The target was TTC28 from Bugula neritina, possibly a single domain of the protein.

Target sequence: MSWVMCITTWVNTARHWNTTQNIATSCKHIGVVYHKMGEYGKALEYQKKSLNMKLAVYGTEARHASIAASYNTIGLVYDNMGEYGKALEYHTKSLEMYLAVYGTEATHADIAASYNNIVAVKGRSEDL

Starting minibinder sequence: VPSSRRRTRKELDRLYVDSVRADNRARGLGDGKLNPEGLRLAKRVIRAETGLTDDDIDRILAR

Structure prediction before any mutation:
Amino acid sequence: MSWVMCITTWVNTARHWNTTQNIATSCKHIGVVYHKMGEYGKALEYQKKSLNMKLAVYGTEARHASIAASYNTIGLVYDNMGEYGKALEYHTKSLEMYLAVYGTEATHADIAASYNNIVAVKGRSEDL
Amino acid sequence: VPSSRRRTRKELDRLYVDSVRADNRARGLGDGKLNPEGLRLAKRVIRAETGLTDDDIDRILAR
């Protein structure tokens, strides 16, 4: 099981938050290195670890722009892998999260990027 | 509506980096700046898994 869950039982909420955020950041940066190396399976593994740690800290029902960014990043890894159905799934989760955080009427670069990512993969997922 | 043609690897790599920077901003980590403790942990894992040096990792991150 993940060492993130063990950490959250040992320190007060403020310490848990800071330590878990550092580890989530480490997993995200590990994912960047592997992605730049073309090791997309490893990149995906660590990006999902980072996401799962944020969900553990924020709560699985939390609305946070960092969670939306994780969904977007995972979708981009799947796009690189040619897994367009999965890419569409995660880009959709990202858009829904950004809209929940910023509001459906907001003009925001992250919302625009999420929409463009969905459009880019949607036709390709339907071809499968 | 954009074309359904495959995005290039170069385009997807740029979008990936942009997304990671957006995550940093959402967490108050600034524009691309790494948390020093998180970076140390990341380098330790990558060295163990790949045998790369810290210098190699810095070059990869700088691409």

Every structure and binding outcome described here came from computation, and none was measured.

## Round 1: Position 34

The first substitution was Leu34→Thr, at a binder loop residue that rested against target His29. Predicted affinity was essentially unchanged, and the starting design remained the incumbent, the best so far. The smaller threonine made no lasting contact with the target, suggesting that the leucine's contact had contributed little.

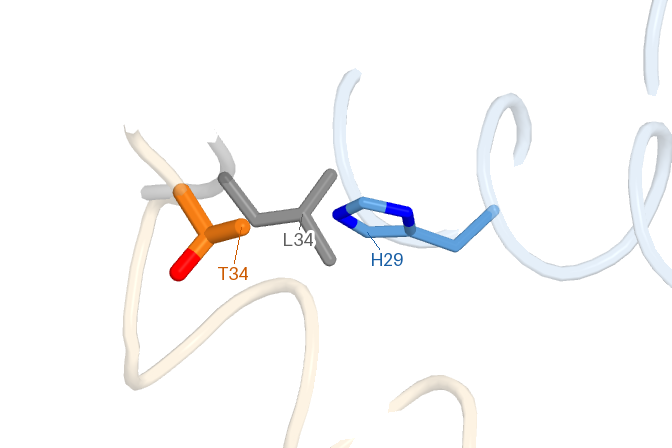
Leu34→Thr beside target His29, with the old side chain gray, the new one orange and target residues blue. In every panel, a dashed line is a polar contact in that particular model; some don't hold up in repeat predictions, and the text doesn't count them.

## Round 2: Positions 4, 34 and 42

Ser4→Arg, Leu34→Lys and Ala42→Asn were made together. Ser4 had grazed target Arg124, Leu34 had touched His29, and Ala42, in the binder's second helix, had fitted against Ser26, His29 and Ile30.

The variant was predicted to bind worse and was discarded. Arg4 remained marginal, and Lys34 found no steady partner. Asn42 hydrogen-bonded to Ser26 and His29 but lost Ile30. A larger polar group may have suited this close fit poorly, though its effect was not isolated.

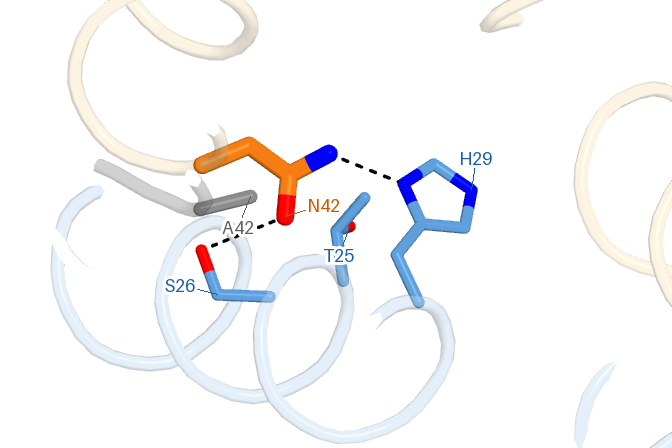
Ala42→Asn near target Thr25, Ser26 and His29, with the old binder laid onto the new pose.

## Round 3: Positions 15 and 38

This round paired Leu15→Ala with Gly38→Pro. Leu15, in the first helix, had leaned on target Leu76, while Gly38, early in the second, had made a backbone hydrogen bond to Ser26.

The pair was predicted to stabilize the complex and entered the incumbent. Ala15 still reached Leu76. Pro38 kept the hydrogen bond and added packing against Asn22 and Thr25. Proline can stiffen the start of a helix and alanine favors helical structure, so either could have helped.

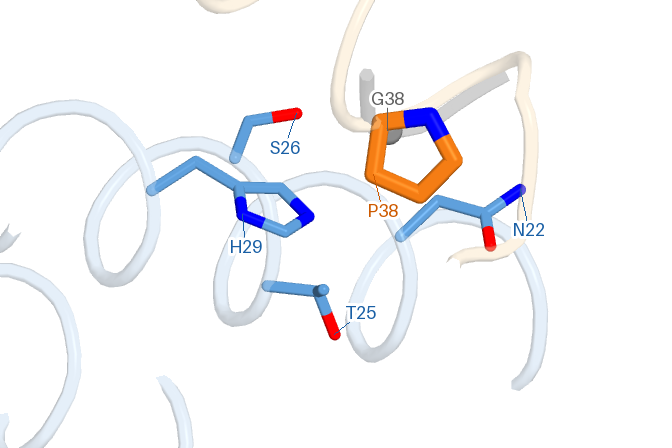
Gly38→Pro with target Asn22, Thr25, Ser26 and His29.

## Round 4: Position 39

Leu39→Met altered a second-helix residue lying against target His29. It made no appreciable difference to predicted affinity, and the incumbent stood. Methionine, similarly nonpolar, retained the contact. The pose shifted, giving binder Asp13 a salt bridge to target Lys36 but separating Ala15 from Leu76, and such gains and losses may have cancelled.

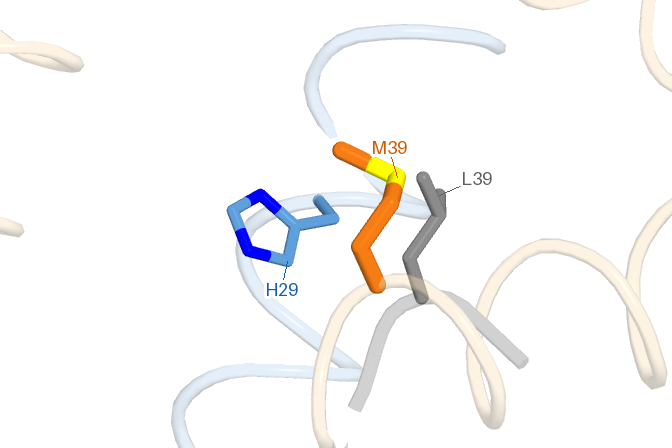
Leu39→Met beside target His29.

## Round 5: Positions 7 and 49

Arg7→Leu and Glu49→Met replaced charged residues with nonpolar ones. Arg7, in the N-terminal loop, had formed a salt bridge with target Asp79, hydrogen-bonded to Asn117 and touched Ala120. Glu49, in the second helix, had hydrogen-bonded to Tyr34 and Tyr46 and paired with Lys42.

Predicted affinity was much lower, and neither substitution was kept. Both new side chains merely brushed the target. Neither could form salt bridges or strong hydrogen bonds, which probably explained the decline.

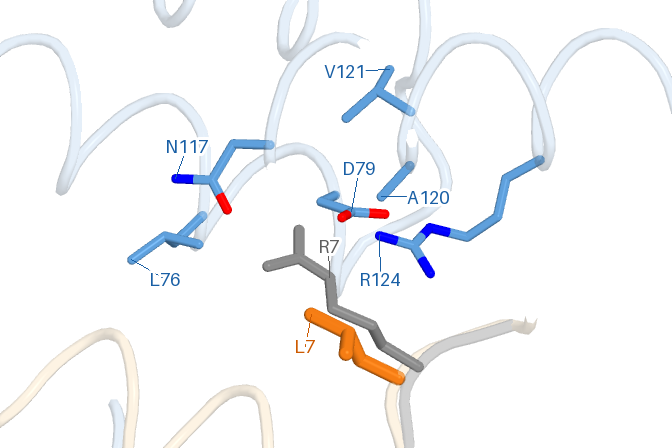
Arg7→Leu among target Leu76, Asp79, Asn117, Ala120, Val121 and Arg124.

## Round 6: Positions 24, 34 and 52

Next came Asn24→Leu, Leu34→Phe and Leu52→Tyr. Asn24, in the first helix, had hydrogen-bonded to target Lys28. Of the loop residues, Leu34 had no steady contact in this incumbent, and Leu52 lay against Met37.

The result was expected to be a far weaker binder and was set aside. No reliable pose emerged, so its contacts could not be read. Leucine could not have accepted the hydrogen bond from Lys28, but either new aromatic ring might also have interfered.

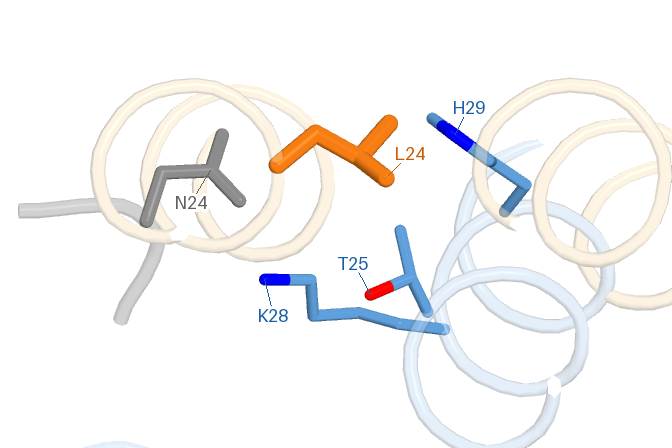
Asn24→Leu near target Thr25, Lys28 and His29, with the variant laid onto the earlier design's pose.

## Round 7: Position 27

Arg27→Asp reversed a charge at the end of the first helix. The arginine had hydrogen-bonded to target Thr25 and the Gln21 backbone and touched Ser66, close to the positive charges of Lys28 and Lys54.

Predicted affinity was higher, and the variant became the incumbent. Asp27 formed a salt bridge with Lys28 and hydrogen bonds with Tyr58 and Ser66. Turning repulsion into attraction apparently outweighed the loss of the arginine's hydrogen bonds.

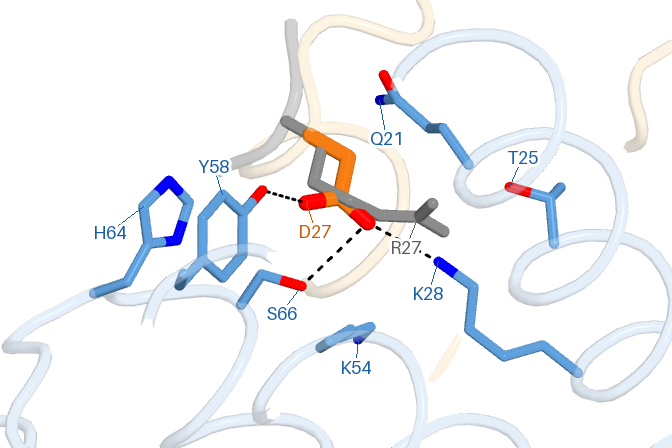
Arg27→Asp with target Gln21, Thr25, Lys28, Lys54, Tyr58 and Ser66.

## Round 8: Positions 12, 18 and 39

Leu12→Phe and Asp18→Arg, both in the first helix, were combined with Leu39→Met. Leu12 had touched target Asp79 and Asn80, Asp18 had lacked a regular partner, and Leu39 had met His29.

This design was predicted to bind better and took over as incumbent. In a shifted pose, Phe12 settled against Val32, His35, Thr73 and Leu76, Arg18 paired with Asp110, and Met39 stayed on His29. Since Met39 alone had been neutral, the ring's broader packing or the new charge pair seemed the likelier cause.

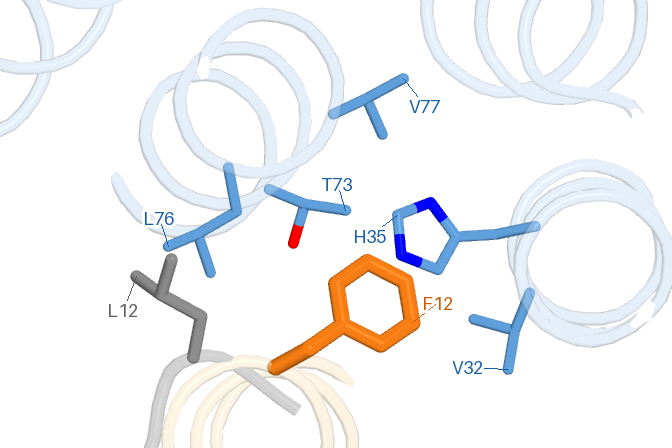
Leu12→Phe among target Val32, His35, Thr73, Leu76 and Val77, with the old binder laid onto the new pose.

## Round 9: Positions 23 and 49

The substitutions were Asp23→Ser and Glu49→Tyr. Asp23, in the first helix, had formed salt bridges with target Lys28 and Lys54 and hydrogen bonds with Thr25 and Ser66. Glu49 had bonded to Tyr34 and Tyr46.

Together they were predicted to destabilize the complex severely, and both were dropped. The pose moved. Ser23 hydrogen-bonded to both lysines and Ser66 but offered no countercharge, while Tyr49 scarcely reached the target tyrosines. Losing either carboxylate could have been costly.

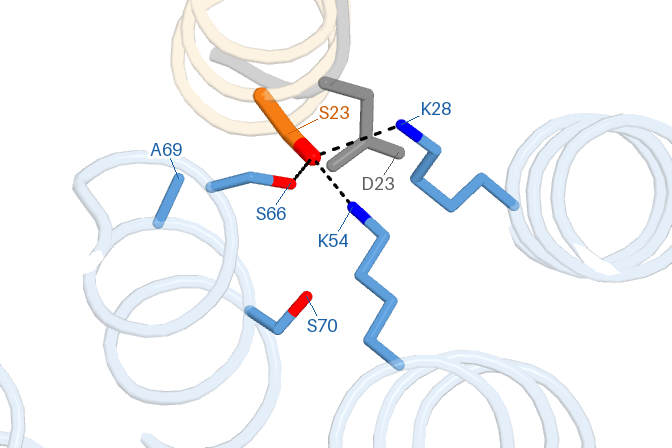
Asp23→Ser near target Lys28, Lys54, Ser66, Ala69 and Ser70, with the old binder laid onto the new pose.

## Round 10: Positions 16 and 60

Tyr16→Phe accompanied Ile60→Gln. In the incumbent, Tyr16 of the first helix had hydrogen-bonded to target His29 and touched Val32, while Ile60 of the third had covered Val33 and Met37.

The variant was expected to be a weaker binder and was not retained. Gln60 kept both neighbors. As the pose changed, Phe16 lodged among Gly31, Val32, His35, Gln47, Thr73 and Val77. The starting design's tyrosine had hydrogen-bonded to Gln47 and the Gly31 backbone in this same pocket, making the missing hydroxyl a plausible cause.

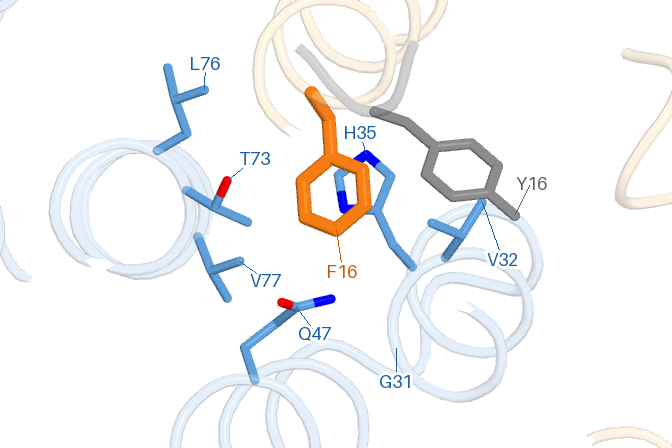
Tyr16→Phe among target Gly31, Val32, His35, Gln47, Thr73 and Val77, with the old binder laid onto the new pose.

## Round 11: Positions 38, 39 and 41

Pro38→Leu, Met39→Tyr and Leu41→Arg all fell in the second helix. Pro38 had sat against target Asn22, Thr25 and Ser26, with a backbone hydrogen bond to Ser26. Met39 had touched His29, and Leu41 had touched Asn22.

Predicted affinity fell sharply, leaving the incumbent in place. In the altered pose, Leu38 met Thr25 and His29 without the backbone bond, Tyr39 lay on Val33, and Arg41 had no stable contact. The bulkier set may have kept the helix from seating closely.

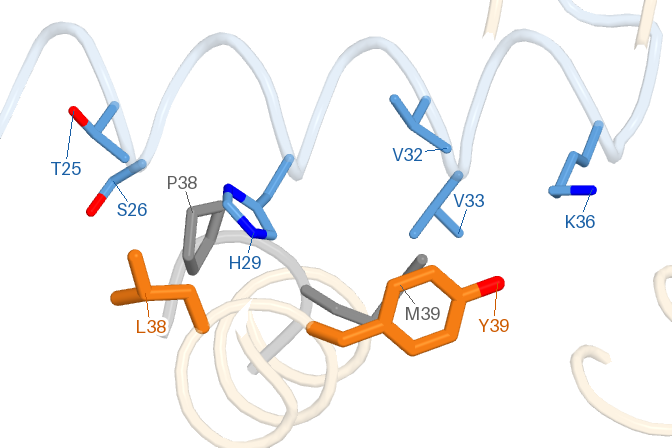
Pro38→Leu and Met39→Tyr near target Thr25, Ser26, His29 and Val33, with the old binder laid onto the new pose.

## Round 12: Positions 23 and 39

Asp23→Glu lengthened the acid that bridged target Lys28 and Lys54, and Met39→Ser shortened the residue resting on His29.

The design was predicted to bind much worse and was abandoned. With the pose shifted, Glu23 kept the salt bridge to Lys54 but lost the one to Lys28, along with the hydrogen bonds to Thr25 and Ser66. Ser39 hardly reached His29. Charge alone may have been insufficient at position 23, although lost packing at 39 could equally have been responsible.

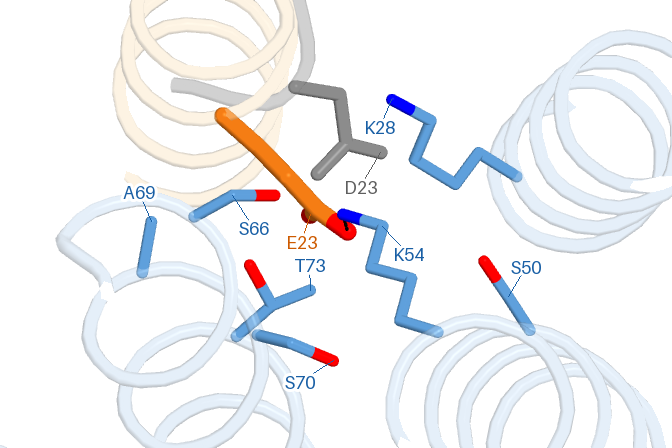
Asp23→Glu near target Lys28, Lys54, Ser66 and Ser70, with the old binder laid onto the new pose.

## Round 13: Positions 17, 35 and 60

Val17→Ile and Asn35→Ser were tested with Ile60→Gln. Val17, in the first helix, had made no steady target contact. Loop residue Asn35 had hydrogen-bonded to target Asn22, and Ile60 had lain on Val33 and Met37.

The combination was expected to be a stronger binder and became the incumbent. The pose shifted, with Tyr16 occupying the Gln47 pocket. Ile17 reached Val32 and Lys36, the Ser35 backbone bonded to His29, and Gln60 retained only Met37. The added contacts may have helped, though none was isolated. Tolerance of Gln60 here pointed further toward Phe16 as the liability in round 10.

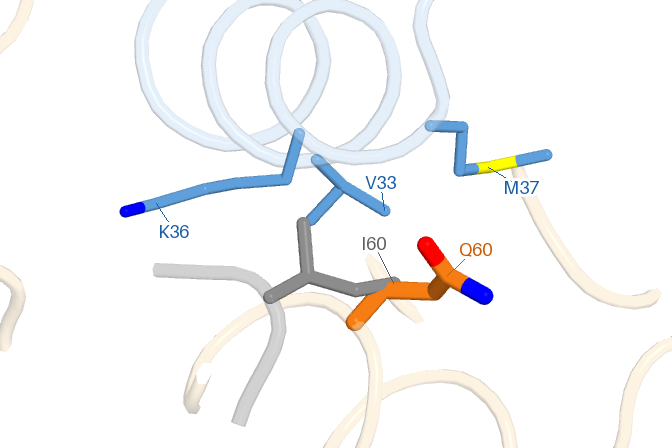
Ile60→Gln with target Val33, Lys36 and Met37.

## Round 14: Positions 15 and 24

Ala15→Val and Asn24→Leu enlarged the nonpolar surface of the first helix. Ala15 had contacted target Leu76, and Asn24 had hydrogen-bonded to Lys28.

A large drop in predicted affinity ruled the pair out. As in round 6, no dependable pose was obtained. The shared Leu24 was the leading suspect, perhaps because it deprived Lys28 of a polar partner. Position 15 had accommodated the larger leucine earlier, although valine's lower helix propensity might have contributed.

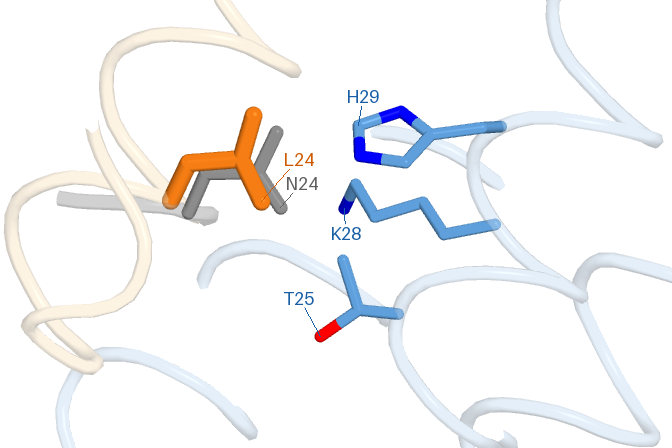
Asn24→Leu near target Thr25, Lys28 and His29.

## Round 15: Position 29

Leu29→Tyr changed a binder loop residue that nestled against target Thr25. The substitution was predicted to destabilize the complex, so leucine stayed. Tyr29 still touched Thr25, while binder Pro38 lost contact with His29. The ring may have disturbed nearby packing, but the contacts gave no firm explanation.

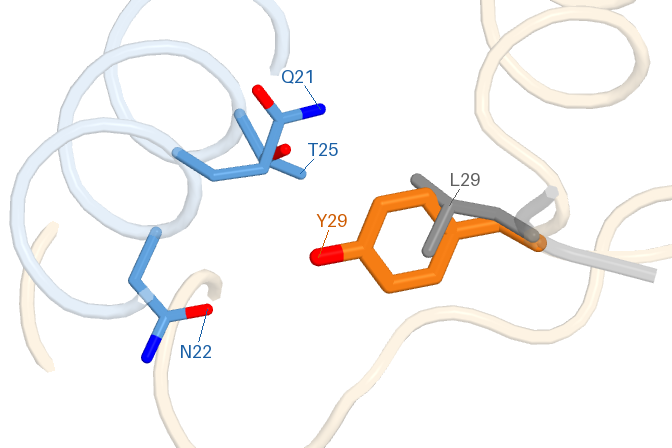
Leu29→Tyr beside target Gln21, Asn22 and Thr25.

## Round 16: Positions 12, 57 and 60

This round introduced Phe12→Tyr, Ile57→Phe and Gln60→Phe. Phe12 had been surrounded by target His35, Tyr40, Leu76, Val77 and Asn80. In the third helix, Ile57 had touched Val33 and Gln60 had touched Met37.

Predicted affinity was far lower, and the incumbent was unchanged. Tyr12 and Phe57 kept their predecessors' neighbors, and Phe60 added Val33 and Lys36. However, target Lys36 lost its salt bridge to binder Asp13 and its backbone hydrogen bond to Arg9. Crowding near Lys36, or burial of the Tyr12 hydroxyl without a partner, could have outweighed the extra packing.

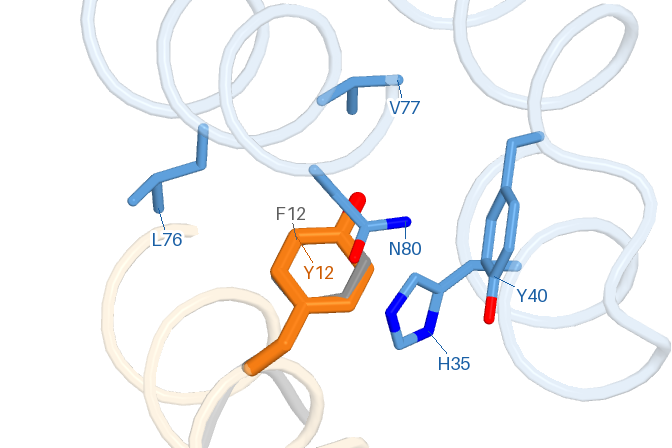
Phe12→Tyr among target His35, Tyr40, Leu76, Val77 and Asn80.

## What the predictions favored

The best design was that of round 13, predicted to bind far better than the start through a confidently modelled interface. It carried Leu12→Phe, Leu15→Ala, Val17→Ile, Asp18→Arg, Arg27→Asp, Asn35→Ser, Gly38→Pro, Leu39→Met and Ile60→Gln.

Final sequence: VPSSRRRTRKEFDRAYIRSVRADNRADGLGDGKLSPEPMRLAKRVIRAETGLTDDDIDRQLAR

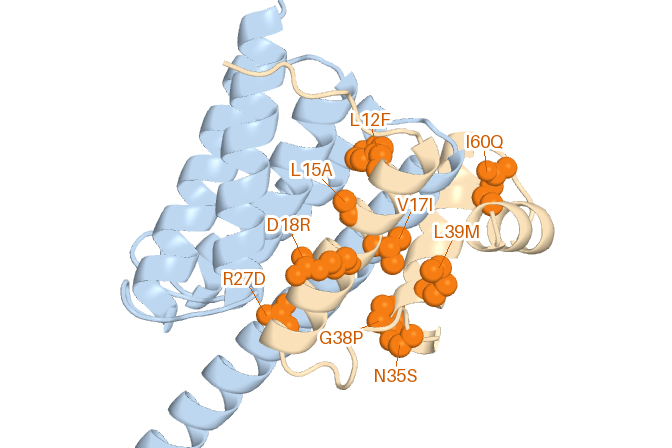
The final complex, with the target pale blue, the binder pale orange and side chains that differ from the start as orange spheres.

The predictions favored a first helix that matched both the target's charges and its pockets. Around target Lys28 and Lys54, this meant short acids at binder positions 23 and 27 and a polar Asn24. Asp27 had the clearest support, being the only gain from a lone substitution. Along the same helix, the favored designs placed Phe12 against target Leu76, Ile17 against Val32, and Tyr16 where its hydroxyl could reach Gln47 and the Gly31 backbone. Arg18 had no steady contact in the final pose, so its value remained uncertain.

On the second helix, the predictions favored compact Pro38 and Ala42 against target Ser26 and His29, with leucine or methionine at 39. At the edges, they favored Arg7 facing target Asp79 and Glu49 facing Tyr34 and Tyr46. They disfavored positive charge at 27 and tyrosine at 29. On the less direct evidence of combined substitutions, they also argued against replacing well-paired polar residues with nonpolar ones, changing the length or charge of Asp23, and adding bulk where the second and third helices already fitted closely.